# A minibinder on the surface of citrate lyase acyl carrier protein

The surface covered by this binder belongs to the citrate lyase acyl carrier protein from Mycoplasmatota. It combines a stretch of helix bearing neighboring phenylalanines with nearby loops and strands, so it offers both oily side chains and polar groups. The binder was a 77-residue miniprotein. All the structures and binding effects described here were predicted by computer, and none was measured.

Target sequence: MKGTAGSKESNDCLITIESSVERKIEINSIVGVFFYDQILKVVEDTLDEQELYNVKVIVEDKGALDYTIKSRLLTAIERMREDV

Starting binder: GDDAEQELVDADGNVVFTLTKADARGFTTPEGLKDPAVRARLERLRRAARAGEIEGAKEFVDAIIDRARRVERLLRQ

Predicted structure:
Amino acid sequence: MKGTAGSKESNDCLITIESSVERKIEINSIVGVFFYDQILKVVEDTLDEQELYNVKVIVEDKGALDYTIKSRLLTAIERMREDV
Amino acid sequence: GDDAEQELVDADGNVVFTLTKADARGFTTPEGLKDPAVRARLERLRRAARAGEIEGAKEFVDAIIDRARRVERLLRQ
């Protein structure tokens, strides 16, 4: 099961989520030097709210605000759940 | 880290702007952008970028500036 949302355009992020044997979060952000921990917290909190533990998330961020990251992740989760 | 810094240099390697974590937070939050000193410092960064004084790191600098612009738009709503 796999879901993808967003884009690599300026101020956006591309998020891929798929099933995994354990939670793995990879964050590749052009502003990661300052915002890695903040982005990680948004992703972890959203996954926790969704009760998703055995997933791999890849975030390719081009400067997205926190609410955009959460929105893209929620859409990717929805698409993963629909992927049968 | 908490004390992360990004030195922005010109073509000769001279530091023209040191961007700190405090700067990045100040430029990209509503709370920070309400402070005139933060806005003045952001404008100094914008001016240096427009003048071509920053060698390399263009995508990074543009992302910081664009993120700040998006927060400014939210404050006007």

In the starting model, the binder's A4, Q6, L19, K21, A24 and F60 gathered around target F34, while its A24, T28, I64 and R67 met target F35. The binder's fourth helix also ran past the target's loops at I30, V31, A64 and L65. Each mutant was built from the best design so far and compared with it.

## Around the target's phenylalanines

Changing E to K at position 5 and A to L at position 24 made predicted binding much weaker. Binder A24, in the first helix, had rested against target F34 and F35, whereas E5, on the first strand, only grazed F34. The mutant could not be placed on the target with confidence. Leucine may have been too large for a space that suited alanine, although the charge reversal at position 5 could also have mattered.

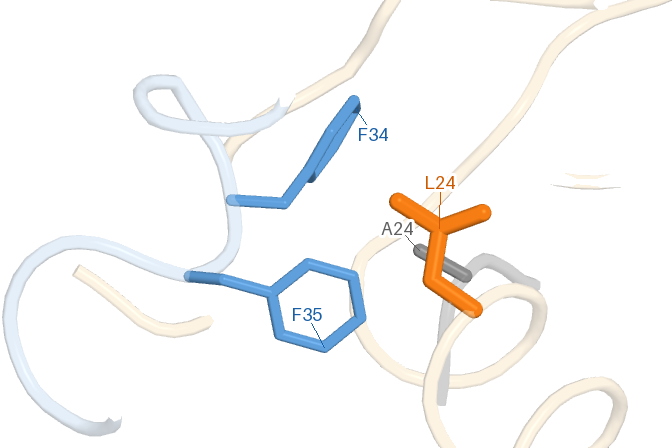
A to L at binder position 24 beside target F34 and F35, with the old side chain gray, the new one orange and target residues blue. Throughout, dashed lines are the polar contacts of just the one model drawn; the text goes by what most predictions agree on, which may be fewer bonds.

The next mutant carried A to E at position 4 and F to W at position 60, and was modelled as a looser binder than the starting design. Binder A4, in a loop, had touched target F34, and F60, in the fourth helix, had lain against target V31, V33 and F34. No reliable complex emerged. A charge beside an oily patch and a larger ring within it were both plausible liabilities.

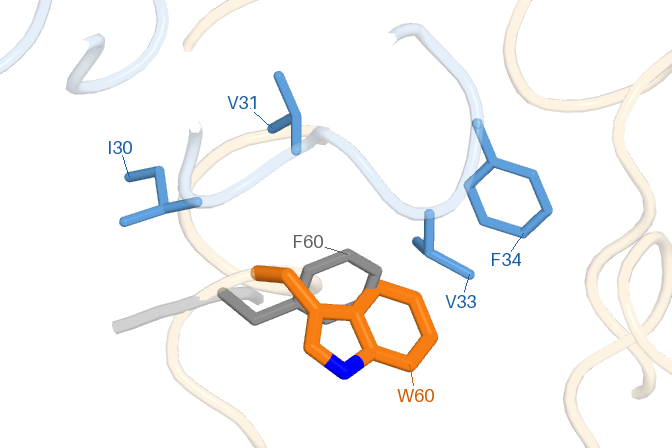
F to W at binder position 60, with target I30, V31, V33 and F34.

## The fourth helix and its neighbors

With R to Q at position 25 and A to N at position 63, the binder was expected to hold the target much more tightly. Position 25 made no lasting target contact in either form. Binder A63 had simply leaned on target I30, but N63 hydrogen-bonded to target N11 and the backbone of target G63, and nestled against V31 and G63. Meanwhile, binder T28 drew back from target F35 and binder R70 from target N11.

Asparagine's short amide can both donate and accept hydrogen bonds, which suits an exposed loop backbone. That made it the likelier source of the gain, though it was not tested alone. Both mutations were carried forward.

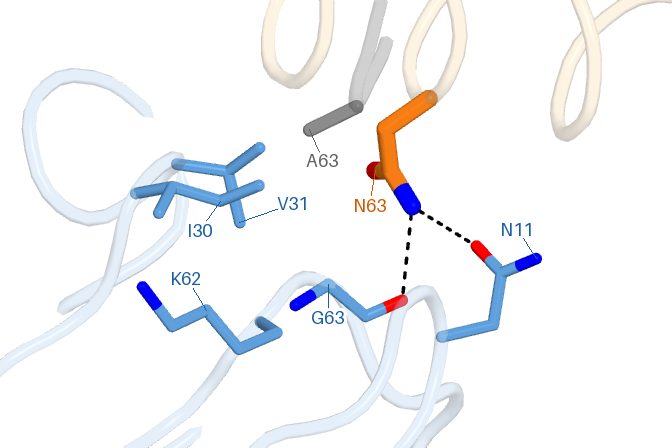
A to N at binder position 63, with target N11, I30, V31, K62 and G63.

When T to I at position 28 and I to F at position 64 were introduced, predicted recognition of the target deteriorated. Binder I28 now sat firmly against target F35, and F64 touched target V31 and F34 as well as F35, which isoleucine had already reached. However, binder F60 lost target V33, N63 lost V31, and R67 lost F35. The added bulk seemed to have won its contacts by displacing those of its neighbors.

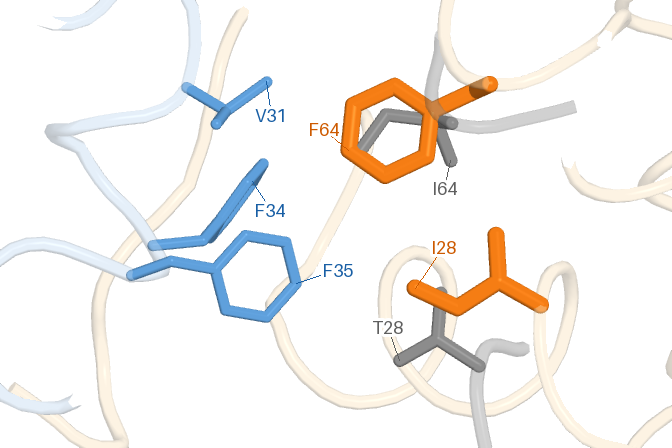
I to F at binder position 64 and T to I at position 28, with target V31, F34 and F35.

It appeared that K to W at position 21 and N to H at position 63 left computed affinity far lower. Binder K21, in the first helix, had lain against target F34, and N63 had supplied the hydrogen bonds to target N11 and G63. The mutant had no trustworthy bound arrangement. Histidine can hydrogen-bond too, but its ring has a different reach and geometry, and tryptophan may have crowded F34.

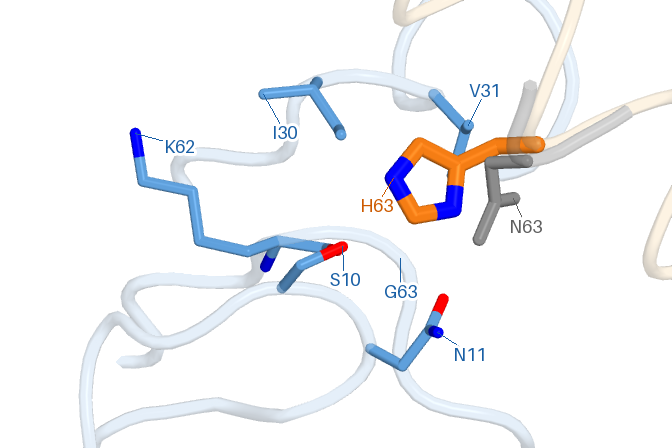
N to H at binder position 63, with target S10, N11, I30, V31, K62 and G63.

Changing L to P at position 19 and F to Y at position 60 weakened predicted binding severely, and the binder's placement became uncertain. Binder L19 had reached target F34 from the second strand. Proline lacks a backbone amide hydrogen and often disrupts strands, while tyrosine would have brought a hydroxyl toward the oily target residues V31, V33 and F34. Either could have been responsible.

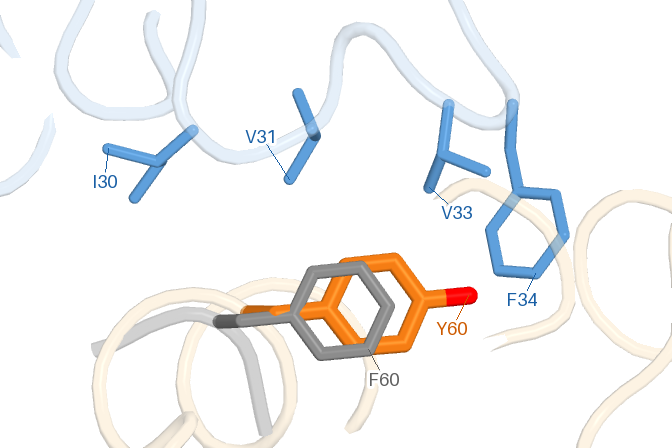
F to Y at binder position 60, laid onto the earlier design's pose, with target I30, V31, V33 and F34.

A mutant combining T to V at position 28 with R to E at position 67 was modelled as a far looser binder than the best design so far. Binder T28 had only skimmed target F35, but R67 had stretched along target F35 and L65 and hydrogen-bonded to the backbone of A64. No convincing complex was found. Glutamate is shorter, oppositely charged and unable to donate that bond, making it the stronger suspect.

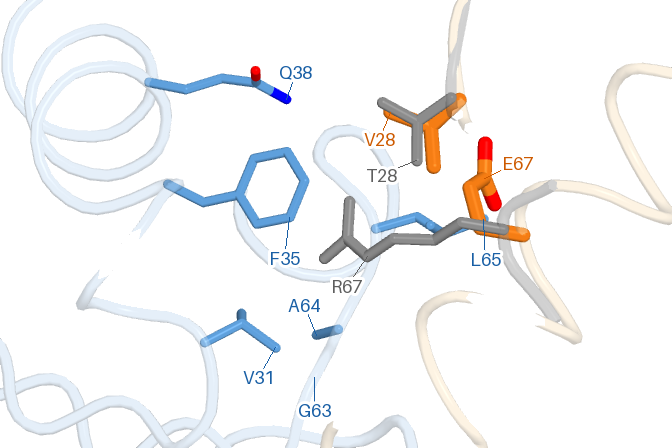
R to E at binder position 67 and T to V at position 28, laid onto the earlier design's pose, with target V31, F35, Q38, G63, A64 and L65.

With A to V at position 4 and E to Q at position 59, the binder was expected to hold the target less tightly. Binder V4 touched target V33 where alanine had touched F34. Binder E59 had by then been only loosely near target S10, I30 and K62, and Q59 formed a hydrogen bond to S10. That bond may not have repaid the lost F34 contact or the removal of a negative charge near K62.

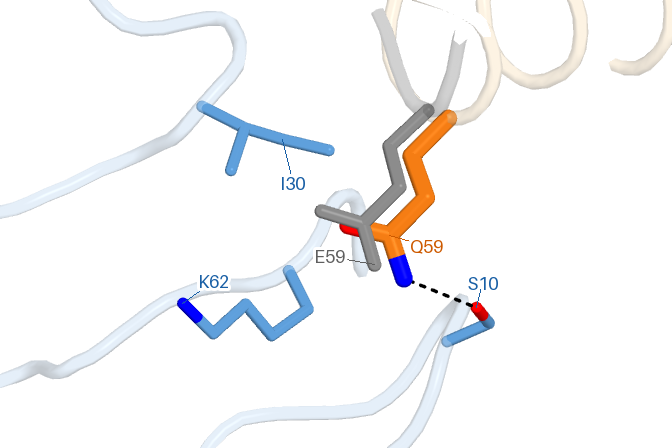
E to Q at binder position 59, with target S10, I30 and K62.

Once Q to V at position 6 and N to A at position 63 were made, predicted recognition declined. Binder V6 kept glutamine's contact with target F34 and added V33. Binder A63 returned to target I30, giving up the hydrogen bonds to N11 and G63. Other contacts appeared, including binder I64 with target V31, binder R70 with target N11, and a salt bridge from binder R67 to target D66. The decline despite these additions supported a role for asparagine, although valine could have contributed to it.

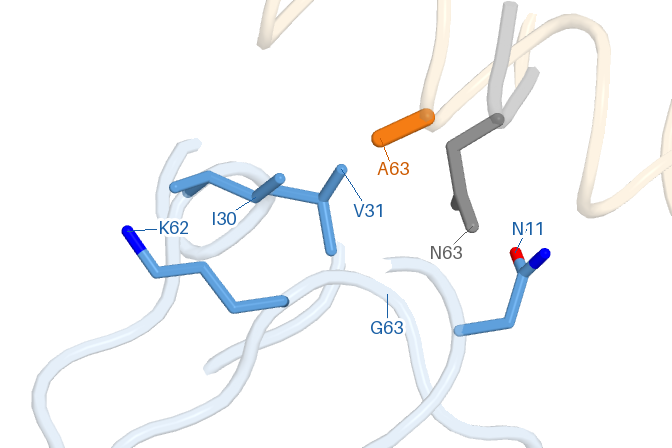
N to A at binder position 63, with target N11, I30, V31, K62 and G63.

## The F34 patch and the periphery

Together, K to M at position 21 and F to M at position 60 seemed to leave computed affinity far higher. Binder M21 lay against target F34 as lysine had, and M60 kept target V31 and F34 while letting go of V33. The contacts alone did not explain the gain. Methionine is flexible and uncharged, so it may have fitted around F34 more comfortably than a charged lysine or a rigid ring. Both mutations were carried forward, with their separate shares unknown.

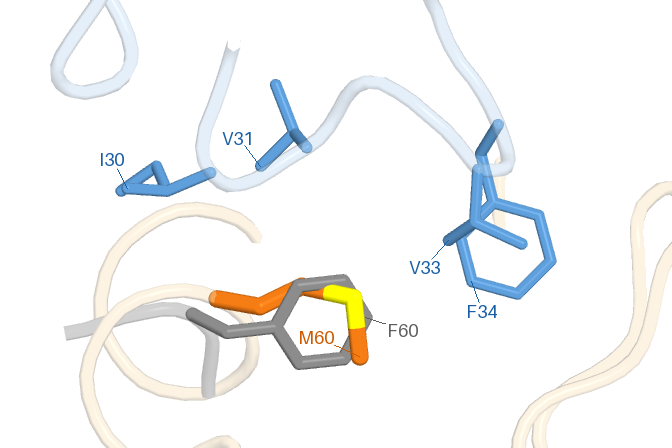
F to M at binder position 60, with target I30, V31, V33 and F34.

Changing M to G at position 21 and R to L at position 67 made predicted binding far weaker, with no dependable placement on the target. Glycine removed the binder side chain that met target F34 and may have destabilized the first helix. Leucine was oily enough for target F35 and L65, but could not replace arginine's hydrogen bond to the backbone of A64.

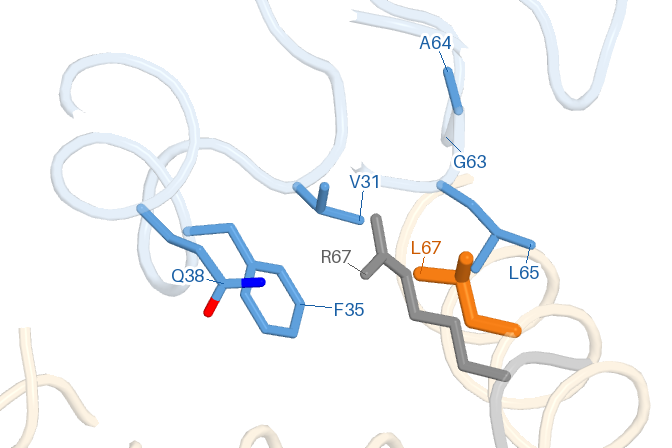
R to L at binder position 67, with target V31, F35, Q38, G63, A64 and L65.

The mutant with E to D at position 5 and L to Y at position 19 was modelled as a much looser binder than the best design so far. Binder E5 had only brushed target V33 and F34, while L19 had sat directly against F34. The bound structure was again uncertain. Tyrosine might have been too large there, and aspartate tends to be a poor fit for strands.

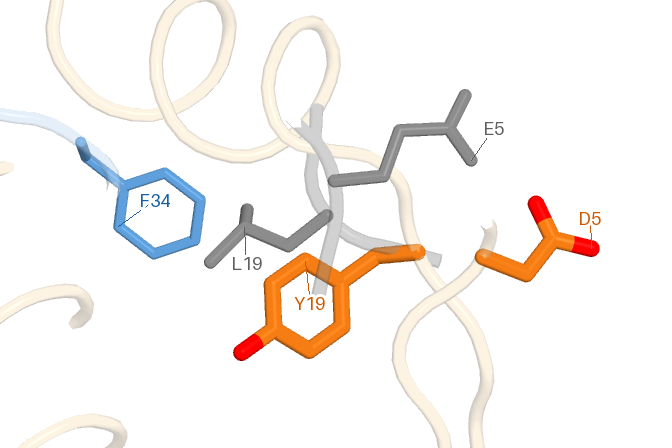
L to Y at binder position 19 and E to D at position 5, with target F34.

With G to P at position 1 and R to E at position 69, the binder was expected to hold the target about as well as before. Neither position, one at the start of the chain and the other on the fourth helix, engaged the target consistently before or after. Binder I64 picked up a contact with target F34, to no evident benefit, and the mutations were not kept.

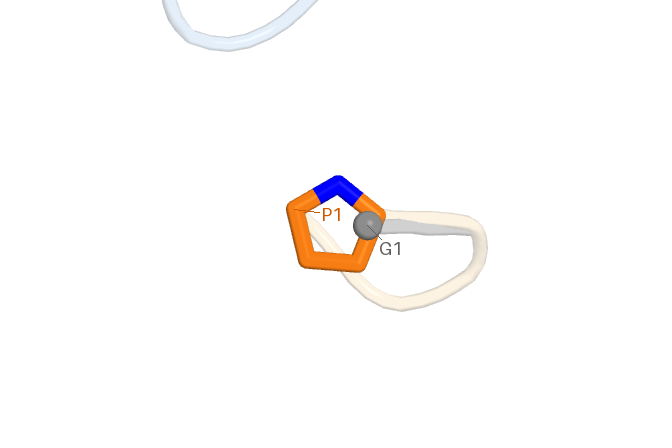
G to P at binder position 1, with no target residue close enough to be drawn.

## The target's loops at I30 and L65

When E to V at position 5 and R to Q at position 67 were made, predicted recognition deteriorated sharply. Binder position 5 stayed at the fringe of target V33 and F34. Binder Q67 kept target L65 but lost F35 and the hydrogen bond to A64, suggesting that glutamine was too short to do arginine's job. A salt bridge formed between binder E59 and target K62 but did not make up the difference.

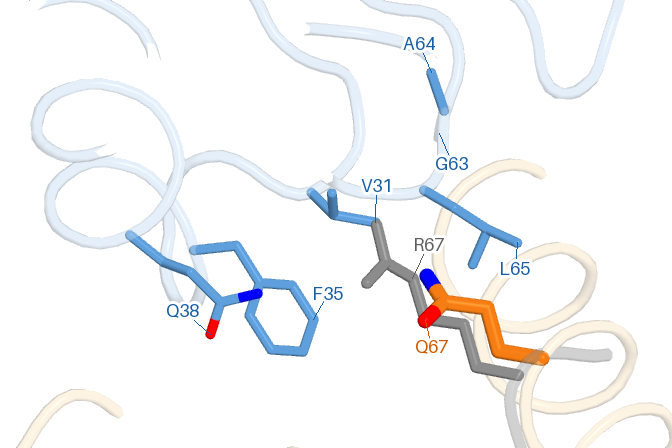
R to Q at binder position 67, with target V31, F35, Q38, G63, A64 and L65.

It appeared that T to L at position 20 and E to W at position 59 left computed affinity much lower. Binder L20, on the second strand, grazed target F34 just as threonine had, and W59 rested on target I30 as glutamate had. These contacts offered no explanation. Losing a negative charge near target K62, or a strand-favoring threonine, remained possible causes.

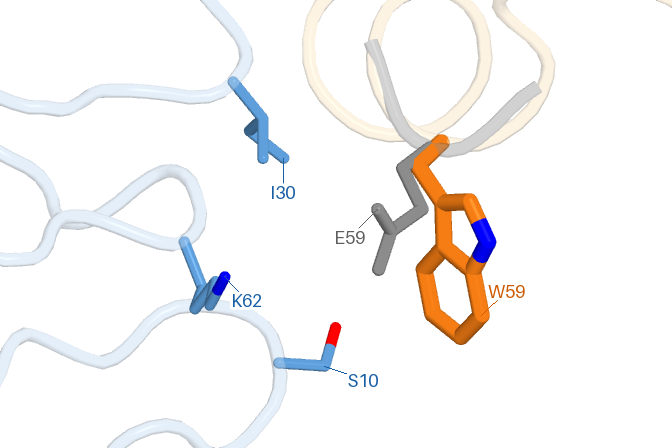
E to W at binder position 59, with target S10, I30 and K62.

Changing T to N at position 28 and R to K at position 67 greatly weakened predicted binding. Binder position 28 remained marginal to target F35. Binder K67 touched target G63 and L65, but lost F35 and hydrogen-bonded to the backbone of G63 instead of A64. Elsewhere, binder A24 gained target F35, N63 gained I30, and binder D66 hydrogen-bonded to target N11. Positive charge alone seemed insufficient, perhaps because lysine lacks arginine's broad, flat tip.

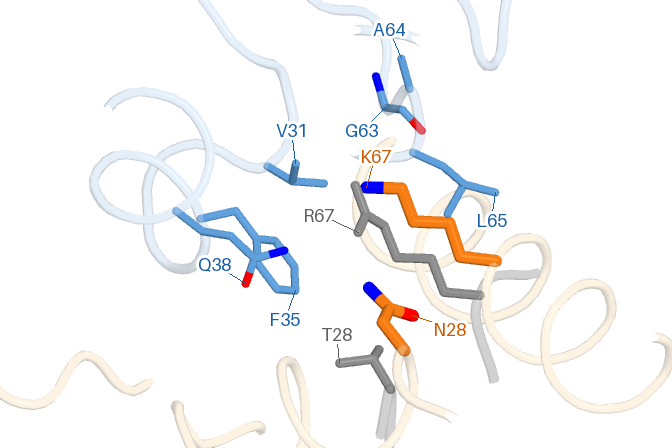
R to K at binder position 67 and T to N at position 28, with target V31, F35, Q38, G63, A64 and L65.

A mutant with T to L at position 20 and R to N at position 67 was modelled as a far looser binder than the best design so far. Binder L20 again only skimmed target F34. Binder N67 scarcely reached target G63 and L65, and lost F35 and the bond to A64. Binder A24, N63 and D66 gained the same contacts as in the lysine mutant, but N63 lost target V31 and R70 lost L65. The short side chain probably weakened this edge, although L20 had also been present in another poorly performing mutant.

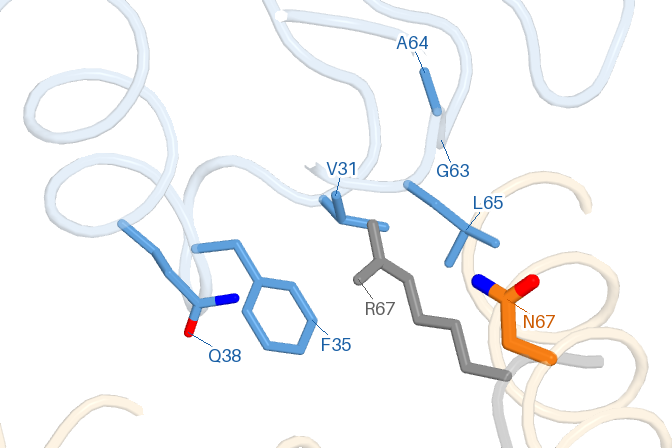
R to N at binder position 67, with target V31, F35, Q38, G63, A64 and L65.

## The whole interface

The best design overall carried K to M at position 21, R to Q at position 25, F to M at position 60 and A to N at position 63. It was predicted to bind far more strongly than the starting design, and its interface was modelled with confidence.

Final binder: GDDAEQELVDADGNVVFTLTMADAQGFTTPEGLKDPAVRARLERLRRAARAGEIEGAKEMVDNIIDRARRVERLLRQ

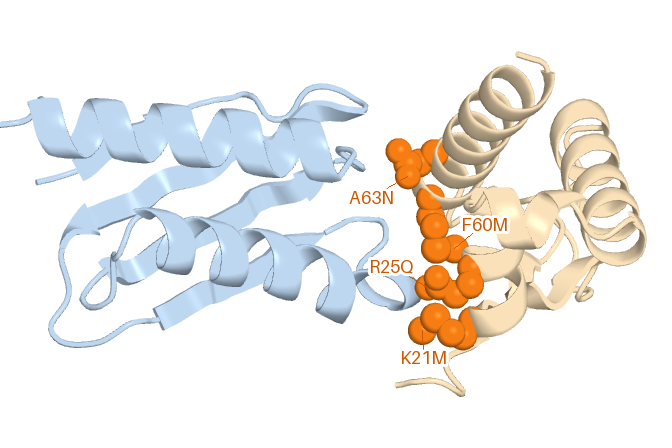
The final complex, with the target pale blue, the binder pale orange and the side chains that differ from the start shown as orange spheres.

Because mutations came in pairs, the preferences at individual positions remained inferences. Around target F34, the predictions favored a close wrap of small or flexible side chains: binder A4, Q6, L19, M21, A24 and M60, with M60 also covering target V31. Along the target's loops, they favored a short amide at binder position 63 to bond with target N11 and G63, and arginine at position 67 to span target F35 and L65 while bonding to A64. Binder E59, against target I30, and R70, against target L65, completed the interface.

The predictions argued against crowding the target's phenylalanines with larger side chains, putting proline or glycine at binder positions that meet F34, or replacing binder E59, N63 or R67, even with similar residues. They favored a snug oily patch bordered by well-placed hydrogen bonds, and extra contacts alone did not improve on it.